# Antibody changes against ribosomal protein eL33

The target is large ribosomal subunit protein eL33 from *Ignisphaera aggregans*.

Target sequence: MSYVSSSTRGIIIGYRKSRARQYCNQVLVKLFTDPKNVARFIGANVVVKDFYNNIYRGRVVRVHSYRNCVVIARFKPNIPGQAIGLYVDLFKT

Starting antibody Fv, with heavy (HC) and light (LC) chains each numbered sequentially: VH: QVQLVQSGAEVKKPGSSVKVSCKASGYTFRDYDMHWVRQAPGQGLEWMGVIDPLYNLTDYNQRFKGRVTITADESTSTAYMELSSLRSEDTAVYYCAREDDDYYALDYWGQGTLVTVSS VL: DIVMTQTPLSLSVTPGQPASISCRSSRSLQDSEGNTYLHWYLQKPGQSPQLLIYKVSNRFIGVPDRFSGSGSGTDFTLKISRVEAEDVGVYYCSQSFLYPFTFGQGTKLEIK

Modelled complex:
């Protein structure tokens, strides 16, 4: 098999549509990768920095859309709404 | 109170297309993914695809090779599945089914729509 | 695609007796947070499928407590402690871990 990247970039496109406040810690992330590679990022680390250099860490929970390369990532702590549209780094160790 | 009501049975000729509708009520349509699952007579269940109506994201079972198109109309709370280039083996009952983010399962199903493909 | 394998494919049970259905997946259905995307559906004669058990062991609303689910990894079980006439139908296990979602072949439960 060819090597596939163990890291990629992405962008937060919105909160997971949710019935409860607890989903404020889960977001949809569009990955900048080939659709055939998206599933490889399940369980990957997700890192985003805000304008104050605060670092938020999350993990990919599952794929939301294979065609569109969208995953659900869970953060701890909750990620602020102003993080929508920020670039993130994803990597698997 | 969640209810999914599908359009009526259809008889189609090979090579034509069918579009099945699924009208949702009793919940906020855009908050839940809508799936399509079919069942040939006397057979098991086959997943066809999904739409996320909030972000307009779709995925399809690749075994249909681009013959399936799933769309949604938020203003009418209705999802649609179109299957093109119909073959006799596409004769089946077609279901819409809602996925809940908490359950990760198809929690409510439509009544099903029989599509018969015969020459 | 994740293959879901059910055994048995047919079950004939005397009313009041227990029933057990096994389901095996071709890979783990567990994510990194411990969620396991294994579900059970019942399709009664002439009806749409209905959700019985989600995420291995959680009963959906309105499902009687005689239904229980268990398992981990790739091996899962649905049990009915005392089968009733209304339990007749085809039982499917299913995974929602990866697309395409896949279903077991179904287990037809009949009353003898």
């Amino acid at each position: 098999m060819s090597y596939v990247s163990s890291s990629t970039r992405g962008i937060i496109i919105g909160y997971r549509k949710s019935r409860a406040r607890q989903y404020c810690n889960q977001v949809l992330v569009k990955l900048f990768t080939d659709p055939k590679n998206v599933a490889r990022f399940i369980g990957a680390n997700v890192v985003v920095k805000d304008f104050y250099n605060n670092i938020y860490r999350g993990r990919v929970v599952r794929v939301h859309s294979y065609r569109n390369c969208v995953v659900i990532a869970r953060f701890k702590p909750n990620i602020p709404g102003q993080a929508i549209g920020l670039y993130v780094d994803l990597f698997k160790t | 109170q969640v209810q999914l009501v599908q359009s009526g049975a259809e008889v189609k000729k090979p090579g034509s297309s069918v579009k099945v509708s699924c009208k949702a009520s009793g919940y906020t349509f855009r908050d839940y993914d809508m799936h399509w699952v079919r069942q040939a007579p006397g057979q098991g269940l086959e997943w066809m695809g999904v739409i996320d109506p909030l972000y307009n994201l779709t995925d399809y079972n690749q075994r249909f090779k681009g013959r399936v198109t799933i769309t949604a109309d938020e203003s009418t709370s209705t999802a649609y599945m179109e299957l093109s280039s119909l073959r006799s083996e596409d004769t089946a009952v077609y279901y819409c089914a809602r996925e809940d983010d908490d359950y990760y399962a198809l929690d409510y199903w439509g009544q099903g729509t029989l599509v018969t493909v015969s020459s | 695609d994740i293959v879901m394998t059910q055994t048995p494919l047919s079950l004939s049970v005397t009313p009041g007796q227990p029933a057990s259905i096994s389901c095996r997946s071709s890979r783990s259905l567990q994510d990194s947070e411990g969620n396991t995307y294994l579900h059970w559906y019942l399709q009664k004669p002439g009806q749409s499928p209905q959700l019985l058990i989600y995420k291995v062991s959680n009963r959906f609303i309105g499902v009687p407590d005689r239904f229980s689910g268990s398992g981990s990894g790739t091996d899962f079980t649905l049990k009915i402690s005392r089968v009733e006439a209304e339990d007749v139908g085809v039982y499917y296990c299913s995974q929602s871990f990866l697309y395409p979602f896949t279903f077991g072949q179904g287990t037809k439960l009949e009353i003898k």

Structures and binding effects alike are predictions and may be mistaken.

## Step 1

We change HC leucine 57 to valine in CDR-H2, where the leucine rests against target Ser65, Asn68 and Val70. Computed binding goes down, so the start remains the working design. The variant has no reliable placement; valine may be too short for this patch.

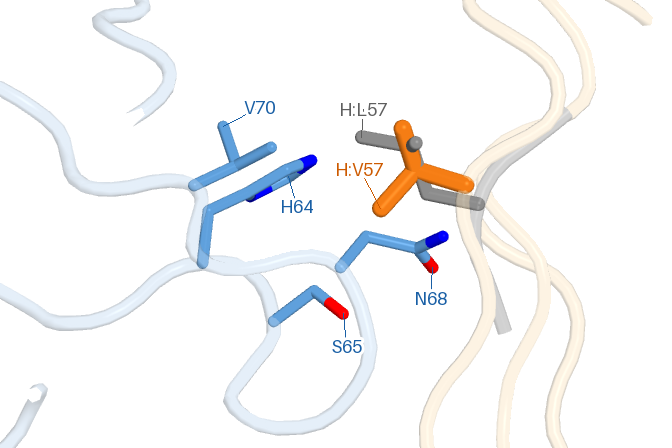
HC leucine 57 to valine near target Ser65, Asn68 and Val70, with the old side chain gray, the new orange and the target blue. Only one of the repeated predictions is pictured each time, with dashes for its possible hydrogen bonds; the text goes by what most predictions agree on, which may be fewer bonds.

## Step 2

HC aspartate 33 to tyrosine replaces a CDR-H1 residue that only grazes target His64. The variant comes out far behind in the prediction and is dropped. Its placement is uncertain, but a large ring may crowd this spot.

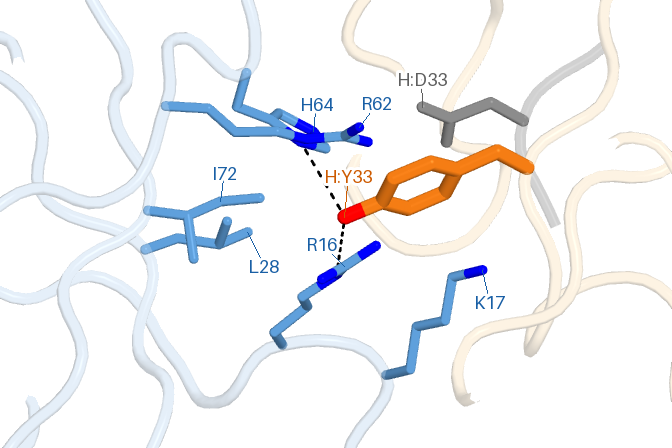
HC aspartate 33 to tyrosine near target Arg16, Arg62 and His64.

## Step 3

HC tyrosine 55 to glutamine is paired with LC tyrosine 99 to glutamine in CDR-L3. The first tyrosine touches target Gly14 and Leu28 and hydrogen-bonds to the Tyr15 backbone; the second meets Tyr66. Computed binding holds level, and neither change stays. The glutamines still reach target Leu28 and Tyr66, so neither ring seems essential.

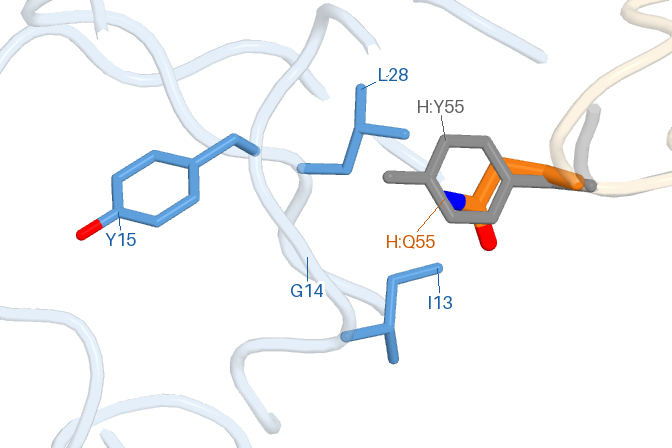
HC tyrosine 55 to glutamine near target Gly14, Tyr15 and Leu28.

## Step 4

HC aspartate 33 to tyrosine, beside target His64, joins HC leucine 54 to arginine in CDR-H2, against Lys17. Computed binding goes down sharply, and both are discarded. No dependable structure emerges. Arginine might repel the lysine, but HC Tyr33 alone already causes a large loss.

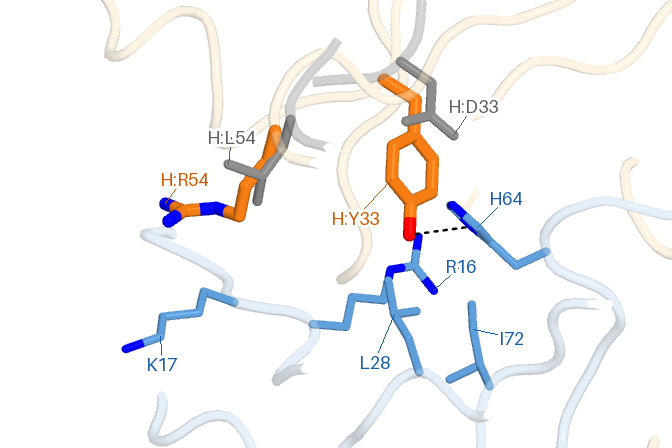
HC aspartate 33 to tyrosine and leucine 54 to arginine near target Arg16, Lys17 and His64.

## Step 5

Next come HC leucine 54 to tyrosine and LC serine 96 to threonine. The leucine touches target Lys17, and the serine's backbone hydrogen-bonds to Arg62. The prediction hardly moves, leaving the working design unchanged. Both contacts survive, plausibly because a ring can also lie along lysine and a backbone bond needs no particular side chain.

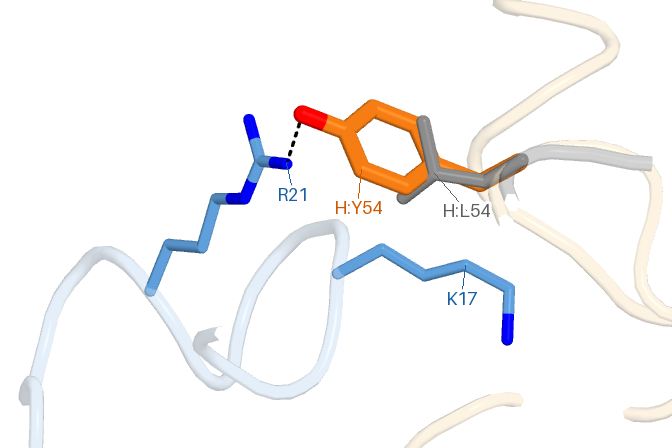
HC leucine 54 to tyrosine near target Lys17 and Arg21.

## Step 6

We combine HC tyrosine 55 to tryptophan, at target Gly14, Tyr15 and Leu28, with HC leucine 57 to proline, at Ser65, Asn68 and Val70. The pair falls far behind in the prediction and is set aside. The pose is unreliable; either tryptophan's bulk or proline's rigidity could disturb CDR-H2.

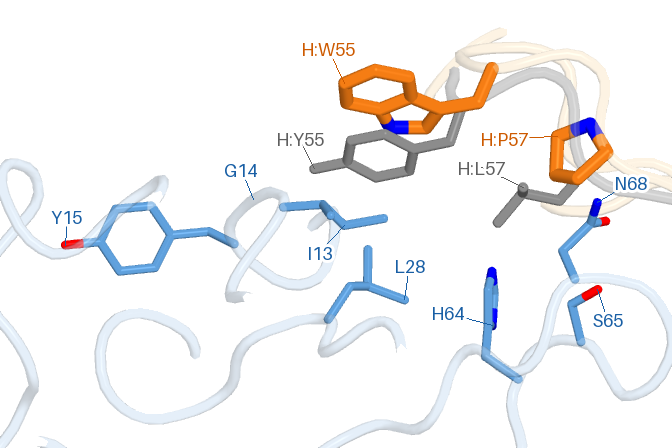
HC tyrosine 55 to tryptophan and leucine 57 to proline, overlaid on the earlier pose near target Tyr15, Leu28 and Asn68.

## Step 7

HC aspartate 52 to glutamate lengthens a CDR-H2 side chain that touches and hydrogen-bonds to target His64. Computed binding goes down steeply, so aspartate stays. The variant cannot be placed with confidence. Since charge is preserved, length probably matters here.

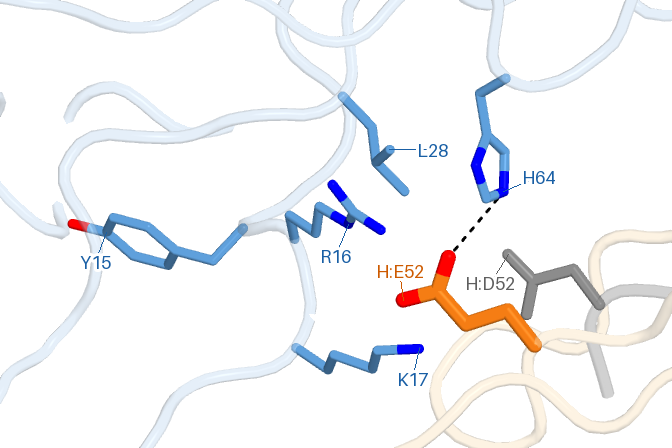
HC aspartate 52 to glutamate near target Leu28 and His64.

## Step 8

HC leucine 54 to glutamate, against target Lys17, accompanies HC aspartate 101 to threonine in CDR-H3, where the aspartate forms a salt bridge with Arg16. The pair comes out ahead in the prediction and becomes the working design. HC Glu54 makes a salt bridge with Lys17, while HC Thr101 hydrogen-bonds to that lysine's backbone and, through its own backbone, to target Gln26. Charge pairing or the new hydrogen bonds could explain the gain.

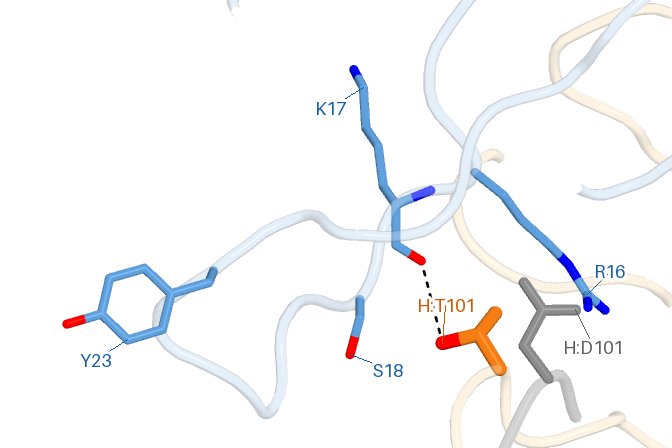
HC aspartate 101 to threonine near target Arg16, Lys17 and Ser18.

## Step 9

LC serine 32 to valine alters a CDR-L1 residue that brushes target Gly43, Arg59 and Val60. LC leucine 98 to threonine alters a CDR-L3 contact with target Ile42. Computed binding goes up, and both carry forward. The valine settles against Gly43 and Arg59, and the threonine hydrogen-bonds to target Tyr66. Closer packing, the polar contact or both may help.

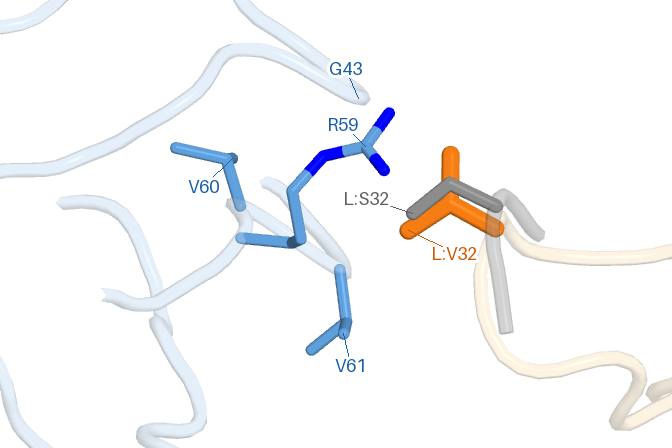
LC serine 32 to valine near target Gly43, Arg59 and Val60.

## Step 10

We try HC leucine 57 to alanine, now at target Asn68 and Val70, with HC aspartate 102 to tyrosine, at Ser18. This variant lands far behind in the prediction, and neither change is kept. Without a trustworthy pose, lost packing in CDR-H2 and crowding in CDR-H3 both remain possible.

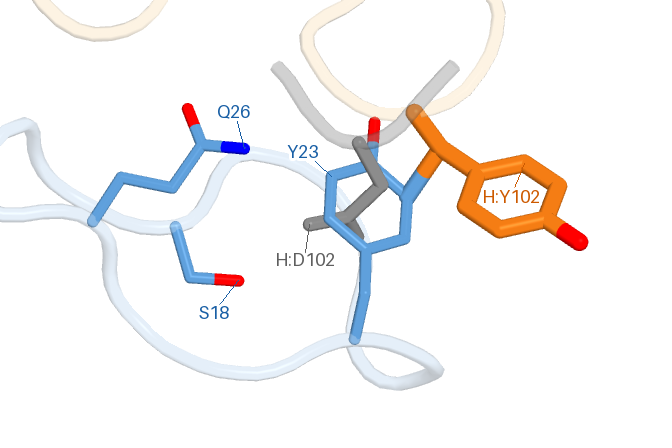
HC aspartate 102 to tyrosine near target Ser18, Tyr23 and Gln26.

## Step 11

LC tyrosine 99 to histidine puts a smaller ring against target Tyr66. Computed binding goes up, and histidine enters the working design. It keeps that contact, though LC Thr98 loses its hydrogen bond. Elsewhere, HC Tyr32 meets target Arg19, HC Asp102 bonds to the target Ala20 backbone, and LC Tyr37 meets target Arg62. The smaller ring may let the whole antibody seat better.

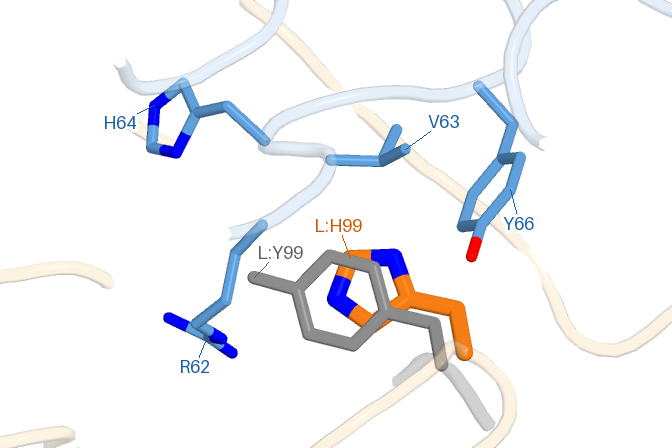
LC tyrosine 99 to histidine near target Arg62, His64 and Tyr66.

## Step 12

HC aspartate 31 to asparagine, grazing target Arg16 and Lys17, comes with HC threonine 101 to glycine, at the hydrogen bonds to Lys17 and Gln26. Computed binding is about the same, and the working design stands. Asparagine still skims Lys17. Glycine keeps only the Gln26 bond, and HC Asp102 loses some contacts, so the threonine side chain seems dispensable.

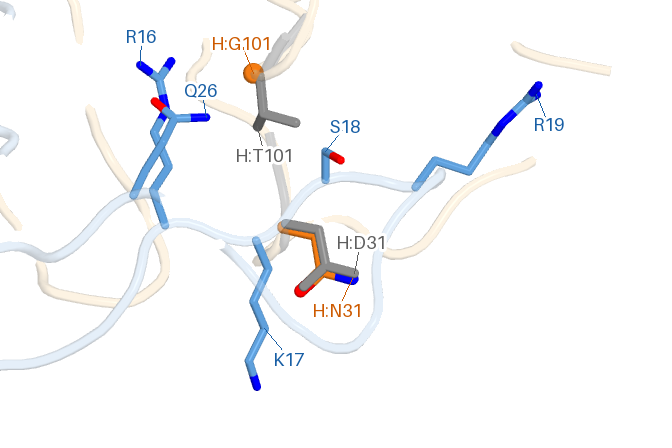
HC aspartate 31 to asparagine and threonine 101 to glycine near target Arg16, Lys17 and Gln26.

## Step 13

HC leucine 57 to tyrosine enlarges the residue against target Asn68 and Val70. It comes out behind in the prediction, so leucine remains. The ring reaches target Ile13, His64 and Val70 but leaves Asn68, and HC Asp102 loses its bond to the target Arg19 backbone. With valine also disfavored, this site seems to suit leucine's size and shape.

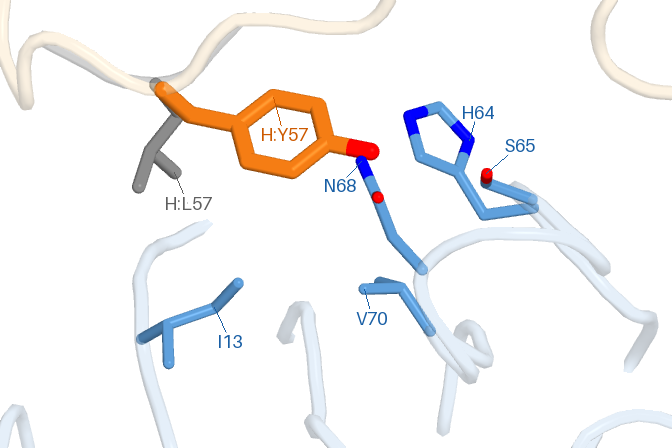
HC leucine 57 to tyrosine near target Ile13, His64, Asn68 and Val70, with the old binder overlaid on the new pose.

## Step 14

We pair HC aspartate 33 to histidine with HC threonine 101 to glutamine. The aspartate now forms a salt bridge with target Arg16; the threonine bonds to Lys17 and Gln26. Computed binding goes down, and both are rejected. Histidine merely grazes target His64, and the glutamine's backbone bonds to Arg16. Despite new bonds elsewhere, HC Glu99 also loses its salt bridge with target Arg62. Disrupted charge pairing may be responsible.

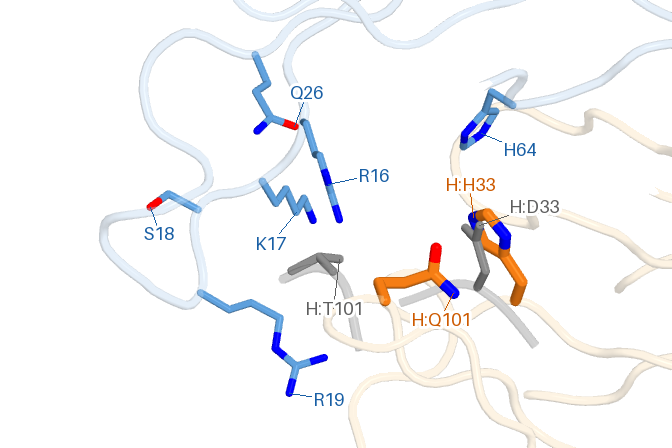
HC aspartate 33 to histidine and threonine 101 to glutamine near target Arg16, Gln26 and His64.

## Step 15

HC tyrosine 104 to glycine goes with LC tyrosine 37 to histidine. Both rings lie against target Arg62, and the first also hydrogen-bonds to Gln26 and Arg74. The prediction puts this pair behind, so the tyrosines stay. Neither replacement holds a lasting contact, and the LC Ser96 bond to Arg62 disappears. That arginine probably benefits from aromatic neighbors.

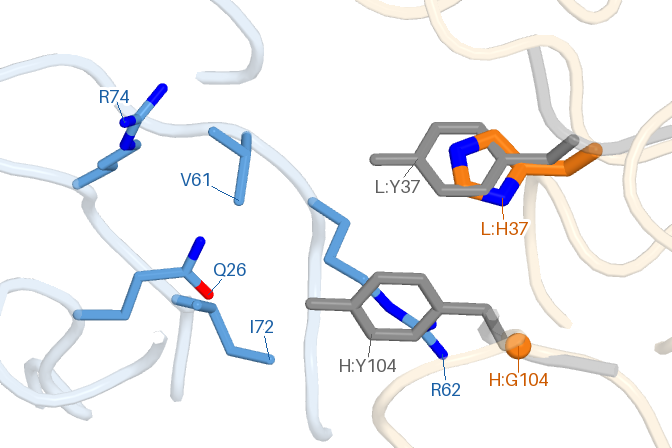
HC tyrosine 104 to glycine and LC tyrosine 37 to histidine near target Gln26, Arg62 and Arg74.

## Step 16

HC tyrosine 103 to aspartate replaces a CDR-H3 ring that touches and hydrogen-bonds to target Arg19. Computed binding stays roughly even, and the change is not adopted. Aspartate finds no stable partner, but HC Glu99 gains a salt bridge with target Arg16, perhaps offsetting the loss.

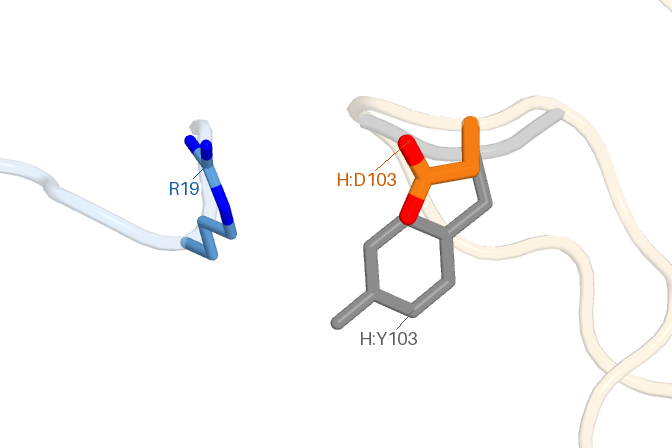
HC tyrosine 103 to aspartate near target Arg19.

## The resulting design

The best design, from step 11, carries HC Glu54 and Thr101 and LC Val32, Thr98 and His99. It comes out far ahead of the start in the prediction, with a confidently modelled interface, although the HC Glu54 salt bridge does not persist in it.

Final sequence: VH: QVQLVQSGAEVKKPGSSVKVSCKASGYTFRDYDMHWVRQAPGQGLEWMGVIDPEYNLTDYNQRFKGRVTITADESTSTAYMELSSLRSEDTAVYYCAREDTDYYALDYWGQGTLVTVSS VL: DIVMTQTPLSLSVTPGQPASISCRSSRSLQDVEGNTYLHWYLQKPGQSPQLLIYKVSNRFIGVPDRFSGSGSGTDFTLKISRVEAEDVGVYYCSQSFTHPFTFGQGTKLEIK

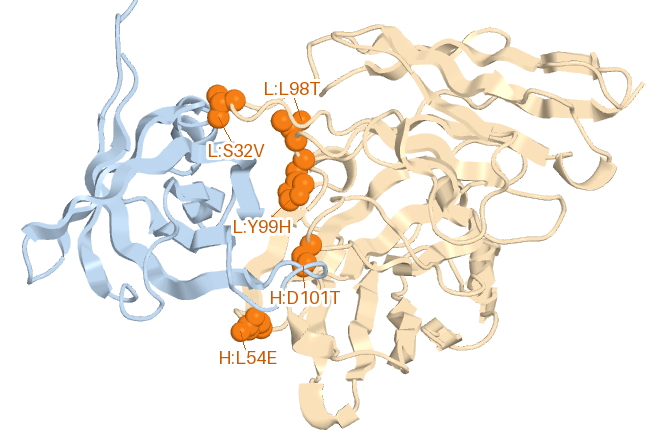
The final complex, with the target pale blue, the binder pale orange and changed side chains as orange spheres.

## What this target wants

The predictions favor acids facing the target's arginines: HC Asp33 at Arg16, HC Asp100 at Arg19, HC Glu99 at Arg62 and LC Glu33 at Arg74. They also favor rings around target Arg62, supplied by HC Tyr104 and LC Tyr37, though these were only tested together.

Along target His64 to Val70, the modelled interface rests on short HC Asp52, medium-sized hydrophobic HC Leu57, and hydrogen bonds from HC Thr58 and Asp59. Histidine is preferred at LC 99, against target Tyr66. HC Thr101 and Asp102 supply hydrogen bonds to the target from Lys17 to Ala20, while LC Val32 adds packing at target Gly43 and Arg59.

The predictions argue against a ring at HC 33, a longer acid at HC 52, replacing HC Leu57, or removing both tyrosines around target Arg62.